The target is the histidine biosynthesis bifunctional protein HisIE.

Target sequence: MNERLLPDGRMEAADARRQQPGAGRDGQPDAAELAEKIAWNEAGLVPVIVQDAVSKDVLMMAYMNRESLAKSLETGETWFWSRSRKELWHKGATSGHTQRIRSMHYDCDGDTLLVRVEQRGPACHTGKYSCFFNEVPLSEVGEQAAEADGDRFAALGKLETIIASRYQERPEGAYTTYLFDKGLDKILKKFGEEATEVVIAAKNGDNDELRSEVSDLIFHLMVLLRERGLPLDDVLGELKARYGKPTTNKMNR

Starting nanobody, numbered sequentially along the chain: QVQLQESGGGLVQPGGSLRLSCSASGSIFGIEIMGWYRQALGKQRELVANIYSDGSTDYIDSVKGRFTISRDNAKNMVYLQMNSLKPEDTAVYFCNARKYNRDSFFEFRPYWGQGTQVTVSS

Here is the predicted structure of the unmutated complex.
């Protein structure tokens, strides 16, 4: 199956030369350019998976055509094509439960879009946050999946919140109160001790102990961050910036 | 996991001295807080003294200058030297250890001894 890629979009290059530069210049692909990468179905539609940008919950699935895709990129909010009403559909226009687009990806075949959104209110017309609230019971596999489900890093955010509360409240007799009352030198000593235990567990090949010591290290690291007033997101932002940086130093030879 | 055993209690006259000892079944080197508590008849258990892993100490006001807590990590022992004893010091004295709790990051895991009676009476 070979579509004639006539001169490669020579026509596209000429059209780009005379097109309004705004949509393509802000680092966003213009809708026409994106539309050429999508494998539209026979009805001119592409399925769209909508995911919460923070929780990563899948909220709903709907369809876009070329017009609703263009409208979505233009407005920064999700617009779909209603198959039943045969019209554009601005998600949440009446209810106020709109979806601000934070990112958009197409899959390896170009036949599905993933749109990550900032969801205002419930995504589902039933009032549920996600339309995927009906669980299909699975036997032992479902139990294991449920235990592993959700944001695998949610534990860190929750831990940070609890530590912040403990820093403020200083409950009598609590271990965290002891650490914060004793101050930076005590916290640093505990952190260093756990780091040393991680080294020992790793050298001994004892992954059960290694898991425990790494957990202790992470906890005490987060206590240290709170004592210094450094949000975890600042550390994560630094890490994220580093994977995008090209090396300027040659490791020749 | 840590088992604590007190000794050294007894009957003493006002103004006298006693030295309480607490032996631990394991190393106390990594235990953050060791301490002594006391409970007089009909009253709630109260802190007397703490000694921390860095060697620093705390005392309640009523025993400052009269009581001294110390620890010997090599022998896994904690001591309470009680001088100038008063009748109001009469109580059961308990050794306590507070260890980092892997089951709950936010709380200590406490360990208690069985207690030793101190009676200050003429």
């Amino acid at each position: 199956m070979n579509e004639r890629l006539l001169p490669d979009g020579r026509m596209e290059a000429a059209d780009a030369r005379r097109q309004q530069p705004g949509a393509g210049r802000d680092g966003q692909p213009d809708a026409a350019e994106l539309a050429e990468k999508i494998a539209w179905n026979e009805a001119g539609l592409v399925p769209v998976i909508v995911q919460d940008a923070v929780s990563k919950d899948v909220l709903m699935m709907a369809y876009m055509n070329r017009e609703s895709l263009a409208k979505s990129l233009e407005t920064g909010e999700t617009w779909f094509w209603s198959r039943s009403r045969k019209e554009l559909w601005h998600k949440g226009a009446t209810s106020g439960h709109t979806q601000r687009i934070r990112s958009m990806h197409y899959d390896c075949d170009g036949d599905t879009l993933l749109v990550r959104v900032e969801q205002r209110g419930p995504a589902c017309h039933t009032g549920k946050y996600s339309c995927f609230f009906n669980e299909v019971p699975l036997s032992e596999v479902g139990e294991q999946a449920a235990e592993a489900d959700g944001d695998r890093f949610a534990a860190l955010g929750k831990l940070e919140t609890i530590i912040a509360s403990r820093y403020q409240e200083r409950p009598e007799g609590a271990y965290t109160t002891y650490l914060f009352d004793k101050g930076l030198d005590k916290i640093l000593k505990k952190f260093g001790e756990e780091a040393t235990e991680v080294v020992i567990a790793a050298k001994n090949g004892d992954n059960d102990e290694l898991r425990s010591e790494v957990s202790d290290l992470i906890f005490h690291l987060m206590v240290l961050l709170r004592e210094r007033g450094l949000p975890l997101d600042d550390v994560l932002g630094e890490l994220k910036a580093r994977y995008g940086k090209p090396t300027t130093n040659k490791m020749n030879r | 996991q840590v088992q604590l055993q007190e000794s050294g209690g007894g009957l003493v006259q006002p103004g006298g001295s006693l030295r309480l000892s607490c032996s631990a079944s394991g190393s106390i080197f990594g235990i953050e807080i060791m301490g002594w508590y006391r409970q007089a008849l009909g009253k709630q258990r109260e802190l007397v003294a703490n000694i921390y892993s860095d060697g620093s100490t705390d005392y309640i006001d009523s025993v400052k200058g009269r009581f001294t807590i110390s620890r010997d990590n090599a022998k896994n022992m904690v001591y309470l030297q009680m001088n100038s004893l008063k009748p109001e010091d009469t109580a059961v004295y308990f050794c306590n250890a507070r260890k980092y709790n892997r089951d709950s990051f936010f709380e200590f895991r406490p360990y208690w001894g069985q207690g030793t009676q101190v009676t200050v009476s003429s």

All structures and binding effects here are predictions from modelled interfaces, not measurements.

## Trial 1

With p.Ile33Trp + p.Tyr52Gln + p.Phe105Val + p.Phe108Ile, the nanobody is a far poorer predicted binder than the start. Originally its Ile33 (CDR1), Tyr52 (CDR2) and Phe108 (CDR3) all rest against target Tyr178, while Phe105 (CDR3) meets target Ser215 and Phe219. Reshaping so much packing may be too disruptive, but the variant has no reliable pose to inspect.

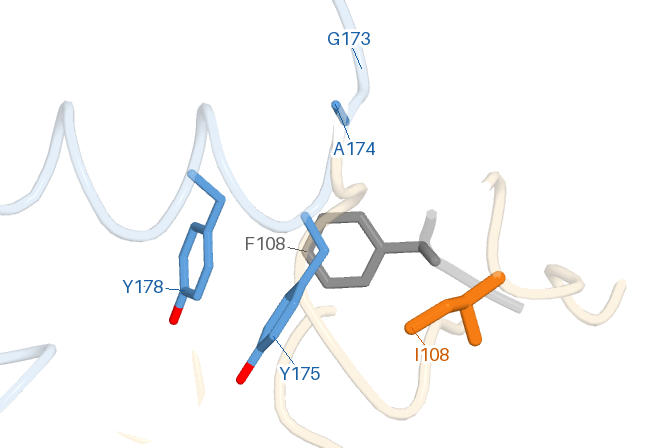
p.Phe108Ile near target Ala174, Tyr175 and Tyr178, overlaid on the earlier pose, with the old side chain gray, the new one orange and target residues blue. These views use one predicted model apiece and draw its polar contacts as dashes; the description keeps to bonds found in a majority of the models.

## Trial 2

The pair p.Tyr52Asp + p.Pro110His comes out ahead in the prediction and becomes the current lead. Binder Tyr52 lay against target Tyr178 and Lys182. Aspartate keeps the Tyr178 contact, adds a hydrogen bond to it, and forms salt bridges with Lys182 and Lys186. Binder Asp54 also gains a bridge to Lys182. Position 110 has no steady target contact either way, so charge pairing is the likelier explanation, though neither replacement is tested alone.

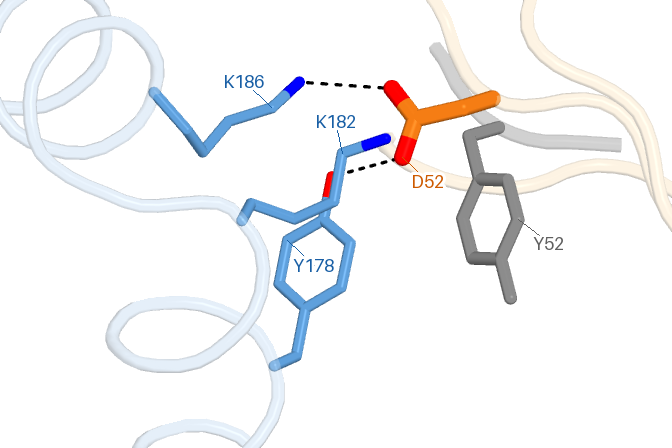
p.Tyr52Asp beside target Tyr178, Lys182 and Lys186.

## Trial 3

Combining p.Glu32Ala + p.Asp52Asn + p.Tyr100Thr + p.Glu107Asp leaves the design far behind in the prediction. In the current lead, Glu32 pairs with target Lys186 and Lys190, Tyr100 hydrogen-bonds to target Asp216, and Glu107 only grazes the target. Neutralizing both Glu32 and Asp52 plausibly costs attraction to the lysines, although no dependable pose emerges.

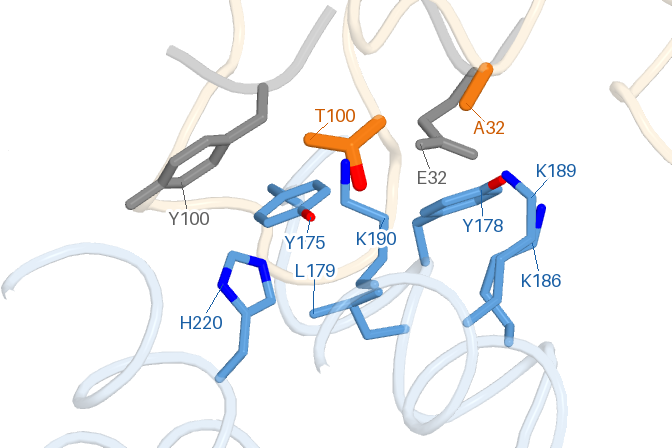
p.Glu32Ala and p.Tyr100Thr overlaid on the earlier pose, near target Tyr175, Tyr178, Lys186 and Lys190.

## Trial 4

A far poorer predicted binder results from p.Asp52Ser + p.Asp54Gln + p.Tyr100Ser + p.Phe108Leu. These remove two carboxylates facing target Lys182 and two rings lying against target Tyr175. The variant cannot be placed with confidence, and the losses cannot be separated.

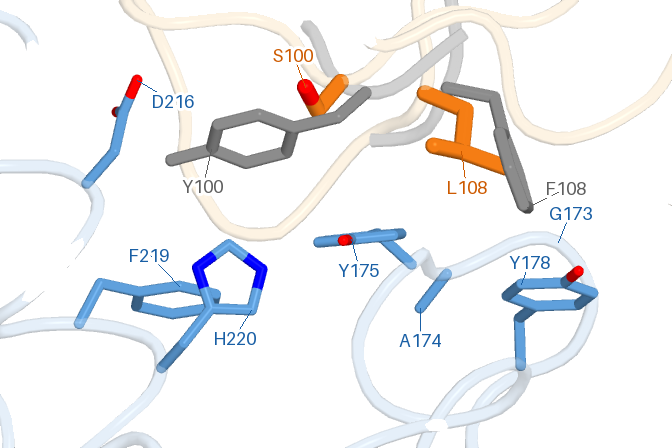
p.Tyr100Ser and p.Phe108Leu with target Tyr175, Tyr178 and Asp216.

## Trial 5

The set p.Glu32Phe + p.Asp52Gln + p.Ser53His + p.Phe105Arg also comes out far behind in the prediction. Two acids disappear, along with the serine that hydrogen-bonds to target Lys186 and Lys189, and a charged side chain replaces the ring against target Phe219. Both regions may suffer, but the pose is too uncertain to tell.

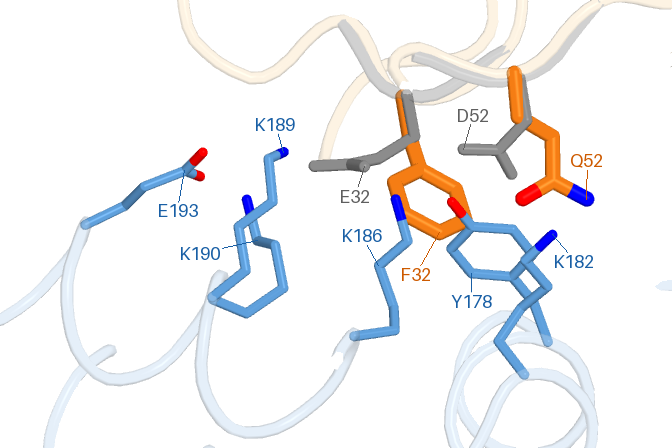
p.Glu32Phe and p.Asp52Gln overlaid on the earlier pose, near target Tyr178, Lys182, Lys186 and Lys190.

## Trial 6

Carrying p.Asp54Gly + p.Tyr100Ser, the design is a poorer predicted binder. Glycine gives up the salt bridge to target Lys182. Serine still touches target Tyr175 but no longer reaches Asp216 or His220, and binder Asp52 loses its hold on target Tyr178. Either replacement could be responsible.

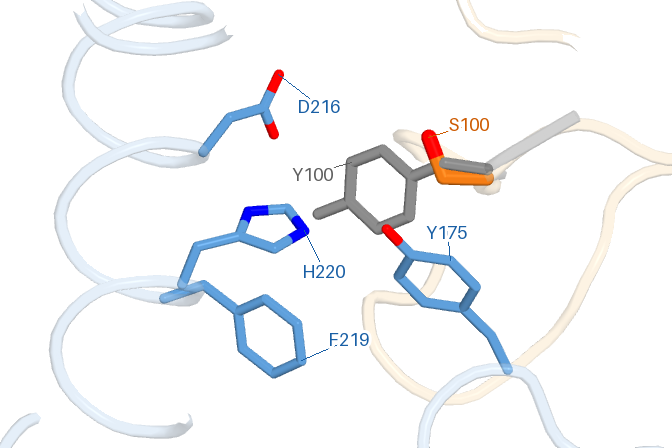
p.Tyr100Ser with target Tyr175, Asp216 and His220.

## Trial 7

On its own, p.Phe108Tyr comes out behind in the prediction. The ring stays against target Tyr175 and Tyr178 but loses Ala174, while binder Phe106 loses packing against target Arg166 and Thr176. Binder Asp54 trades target Lys182 for Lys186 and Lys189. The added hydroxyl seems to suit this site poorly and may unsettle neighbouring packing.

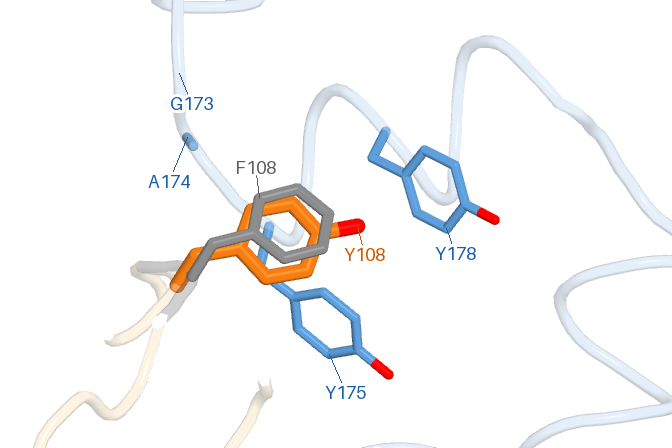
p.Phe108Tyr beside target Ala174, Tyr175 and Tyr178.

## Trial 8

The replacement p.Glu32Trp finishes about level in the prediction and is not kept. Glutamate bridged target Lys186 and Lys190 and hydrogen-bonded to Tyr178, though it sat near the like-charged Glu193. Tryptophan makes no lasting contact. The pose shifts, letting binder Asp52 reach target Lys190 and Asp54 reach Lys186 as both leave Lys182, which may offset the loss.

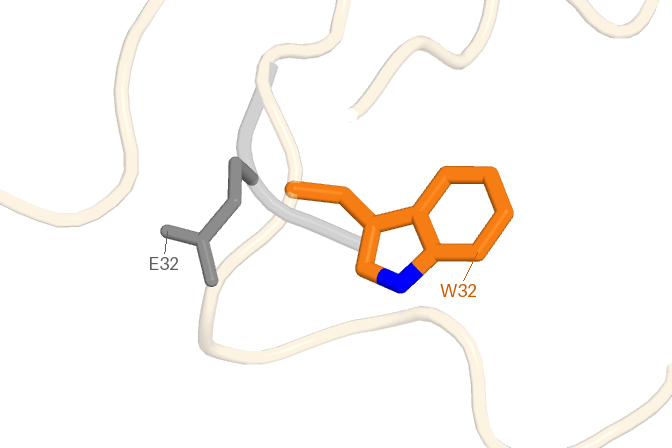
p.Glu32Trp with the old binder overlaid on the new pose and no target residue near enough to draw.

## Trial 9

With p.Ser53Ala, predicted binding is essentially unchanged, and the current lead stays. Removing the hydroxyl ends the hydrogen bonds to target Lys186 and Lys189, and binder Asp52 loses contact with target Tyr178. These interactions apparently contribute little net benefit.

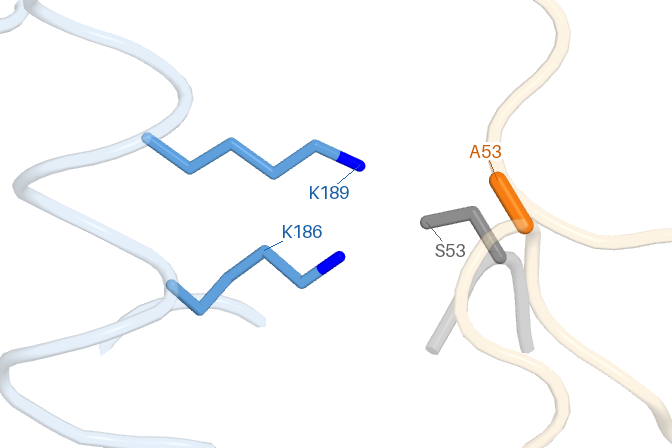
p.Ser53Ala beside target Lys186 and Lys189.

## Trial 10

Together, p.Gly30Phe + p.Phe108Ile make a poorer predicted binder. In CDR1, Gly30 only brushed target Lys190, whereas phenylalanine lies against Glu193, and binder Glu32 loses its bonds to target Tyr178 and Lys186. Ile108 retains target Tyr175 and Tyr178 but misses Ala174. A branched side chain may fit less well than a flat ring, though the CDR1 change could equally be the cause.

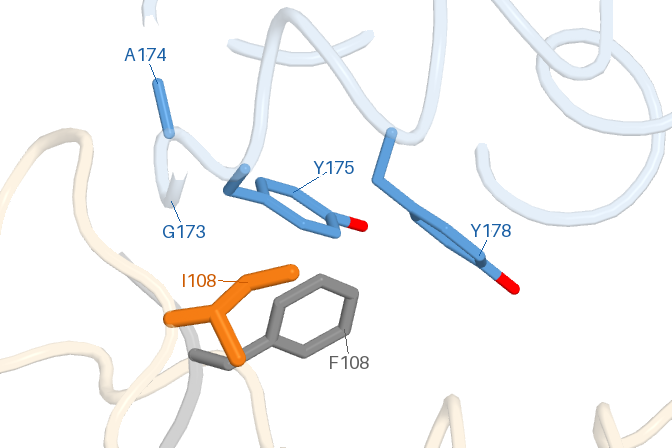
p.Phe108Ile with target Ala174, Tyr175 and Tyr178.

## Trial 11

The prediction puts p.Ile33Thr + p.Asp54Glu + p.Arg102Leu + p.Phe105Leu far behind. Binder Arg102 had salt bridges to target Glu213 and Asp216, which leucine cannot make. The other replacements alter side chains facing target Tyr178, Lys182 and Phe219. Without a credible pose, the cause remains open.

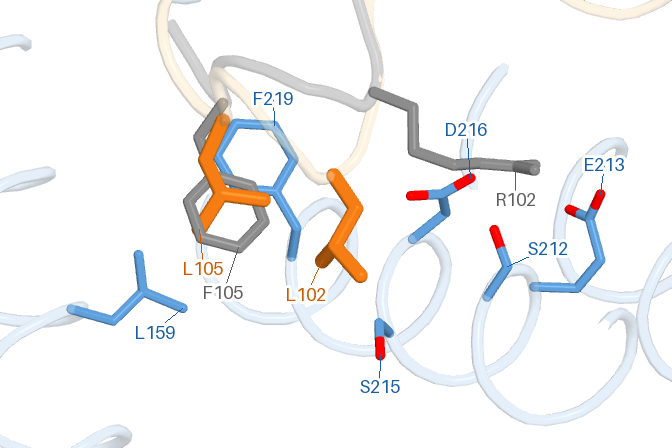
p.Arg102Leu and p.Phe105Leu with target Glu213, Asp216 and Phe219.

## Trial 12

Introducing p.Asp52Leu + p.Asp54Thr gives a far poorer predicted binder. Both aspartates paired with target Lys182, and Asp52 also with Lys186. No trustworthy pose is found, but the result suggests that CDR2 benefits from negative charge opposite these lysines.

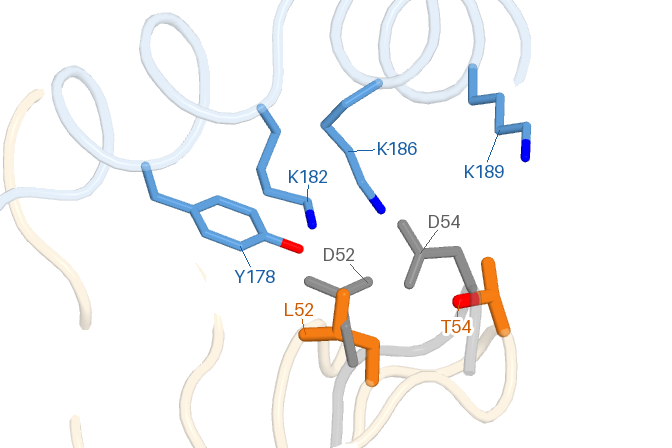
p.Asp52Leu and p.Asp54Thr with target Tyr178, Lys182 and Lys186.

## Trial 13

The variant p.Phe29Asn + p.Tyr100His + p.Arg102His + p.Phe108His comes out behind in the prediction. Binder position 29 loses its packing against target Glu193 and Glu197. His100 keeps only target Tyr175, His102 exchanges salt bridges for a hydrogen bond to Asp216, and His108 loses Ala174. The cost may be spread over several thinner contacts.

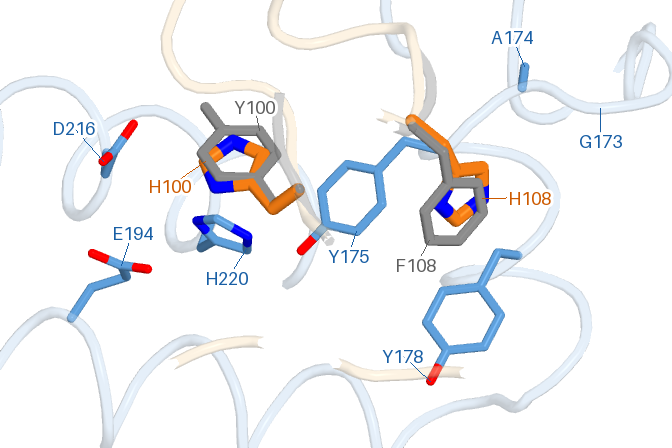
p.Tyr100His and p.Phe108His with target Tyr175, Tyr178 and Asp216.

## Trial 14

The single replacement p.Ser53Asp yields a better predicted binder, which becomes the current lead. Hydrogen bonds to target Lys186 and Lys189 become salt bridges, and binder Asp54 also engages Lys186, although binder Glu32 loses its bonds to target Tyr178 and Lys186. Since alanine here made little difference, the gain probably comes from the added charge.

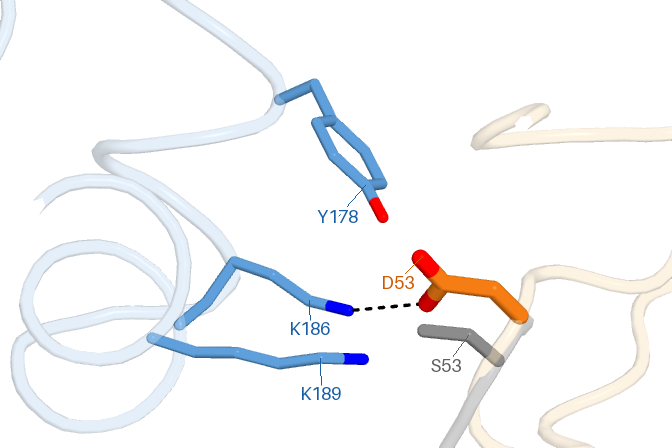
p.Ser53Asp beside target Lys186 and Lys189.

## Trial 15

With p.Phe105Trp + p.Phe108Tyr, the design falls far behind in the prediction. Trp105 keeps target Leu159 and Phe219, adds Ser215 and hydrogen-bonds to Asp216, while Tyr108 retains the old contacts. Binder Glu107 loses its bridge to target Arg166, and Tyr100 loses target His220. Tyr108 was already unfavorable alone, but the contacts do not explain so large a drop.

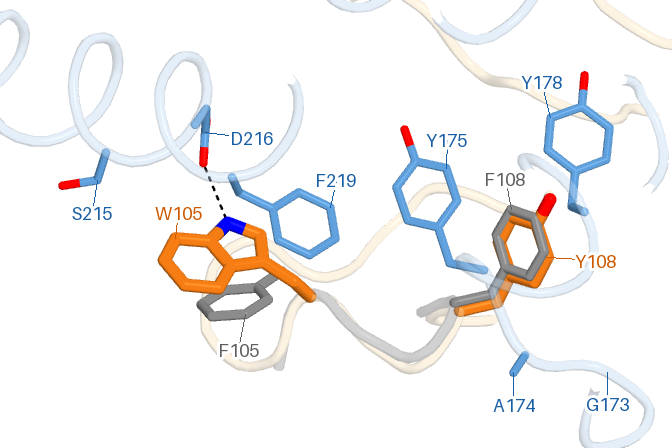
p.Phe105Trp and p.Phe108Tyr with target Tyr175, Tyr178, Asp216 and Phe219.

## Trial 16

The combination p.Asp52Tyr + p.Tyr100Pro + p.Ser104Asn + p.Arg109Glu comes out ahead in the prediction and takes over as the current lead. The restored Tyr52 trades salt bridges for packing against target Tyr178 and Lys182, and binder Glu32 regains its bonds to target Tyr178 and Lys186. Pro100 touches only target Tyr175, so tyrosine's wider contacts are dispensable here. Positions 104 and 109 have no steady contact before or after.

Asp53 may now supply the charge that Asp52 provided, and proline may stiffen CDR3, but no single replacement can be credited.

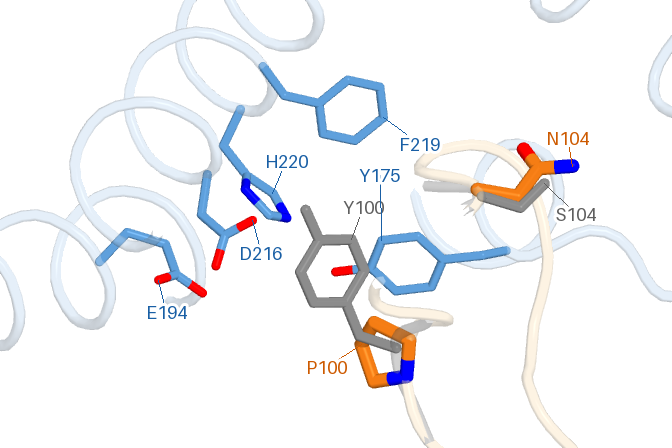
p.Tyr100Pro and p.Ser104Asn with target Tyr175, Asp216 and Phe219.

## Trial 17

The pair p.Glu32Lys + p.Phe105Ile is a far poorer predicted binder. Lys32 loses the salt bridges and puts positive charge near target Lys190, while binder Asp53 loses its bridge to target Lys189. Ile105 keeps target Phe219 but swaps Ser215 for Asp216. Repulsion is a plausible cause, though losing the ring may contribute.

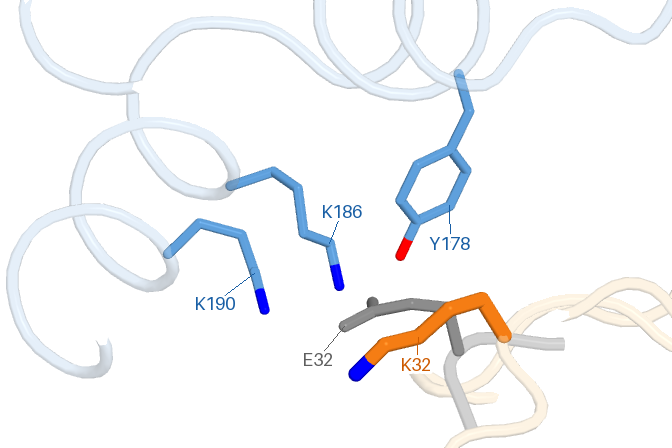
p.Glu32Lys beside target Tyr178, Lys186 and Lys190.

## What the target favors

The best design is that of trial 16, a far better predicted binder than the start, with a moderately confident interface. Its net changes are p.Ser53Asp + p.Tyr100Pro + p.Ser104Asn + p.Arg109Glu + p.Pro110His.

Final sequence: QVQLQESGGGLVQPGGSLRLSCSASGSIFGIEIMGWYRQALGKQRELVANIYDDGSTDYIDSVKGRFTISRDNAKNMVYLQMNSLKPEDTAVYFCNARKPNRDNFFEFEHYWGQGTQVTVSS

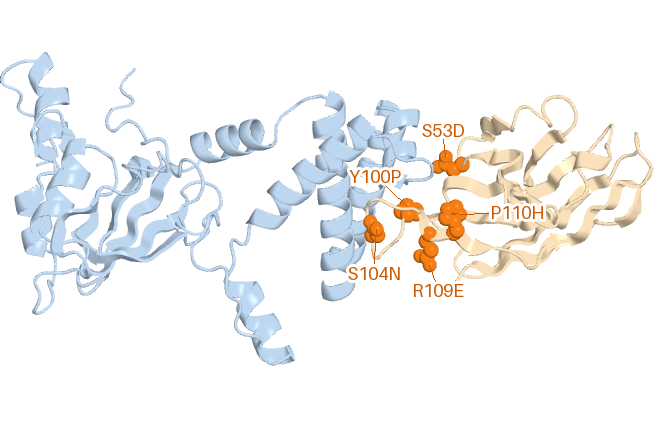
The final complex, with the target pale blue, the binder pale orange and side chains that differ from the start as orange spheres.

The predictions favor acidic side chains facing the target's helical lysines, Lys182, Lys186, Lys189 and Lys190. Binder Asp53 has the clearest support. Glu32 also pairs with this patch, although a shifted pose can do without it. Position 52 accepts aspartate, or tyrosine packing alongside Ile33 against target Tyr178.

In CDR3, the predictions favor phenylalanine at 108, against target Ala174, Tyr175 and Tyr178, and at 105, against Phe219, although 105 is never changed alone. Binder Phe106, never replaced, nestles among target Leu159, Ile162, Arg166, Thr176 and Phe219 and makes backbone hydrogen bonds, while Glu107 pairs with Arg166. Position 100 can be tyrosine or proline.

The predictions argue against stripping the acids from CDR2, bringing positive charge toward the lysines, or exchanging Phe108, even for tyrosine.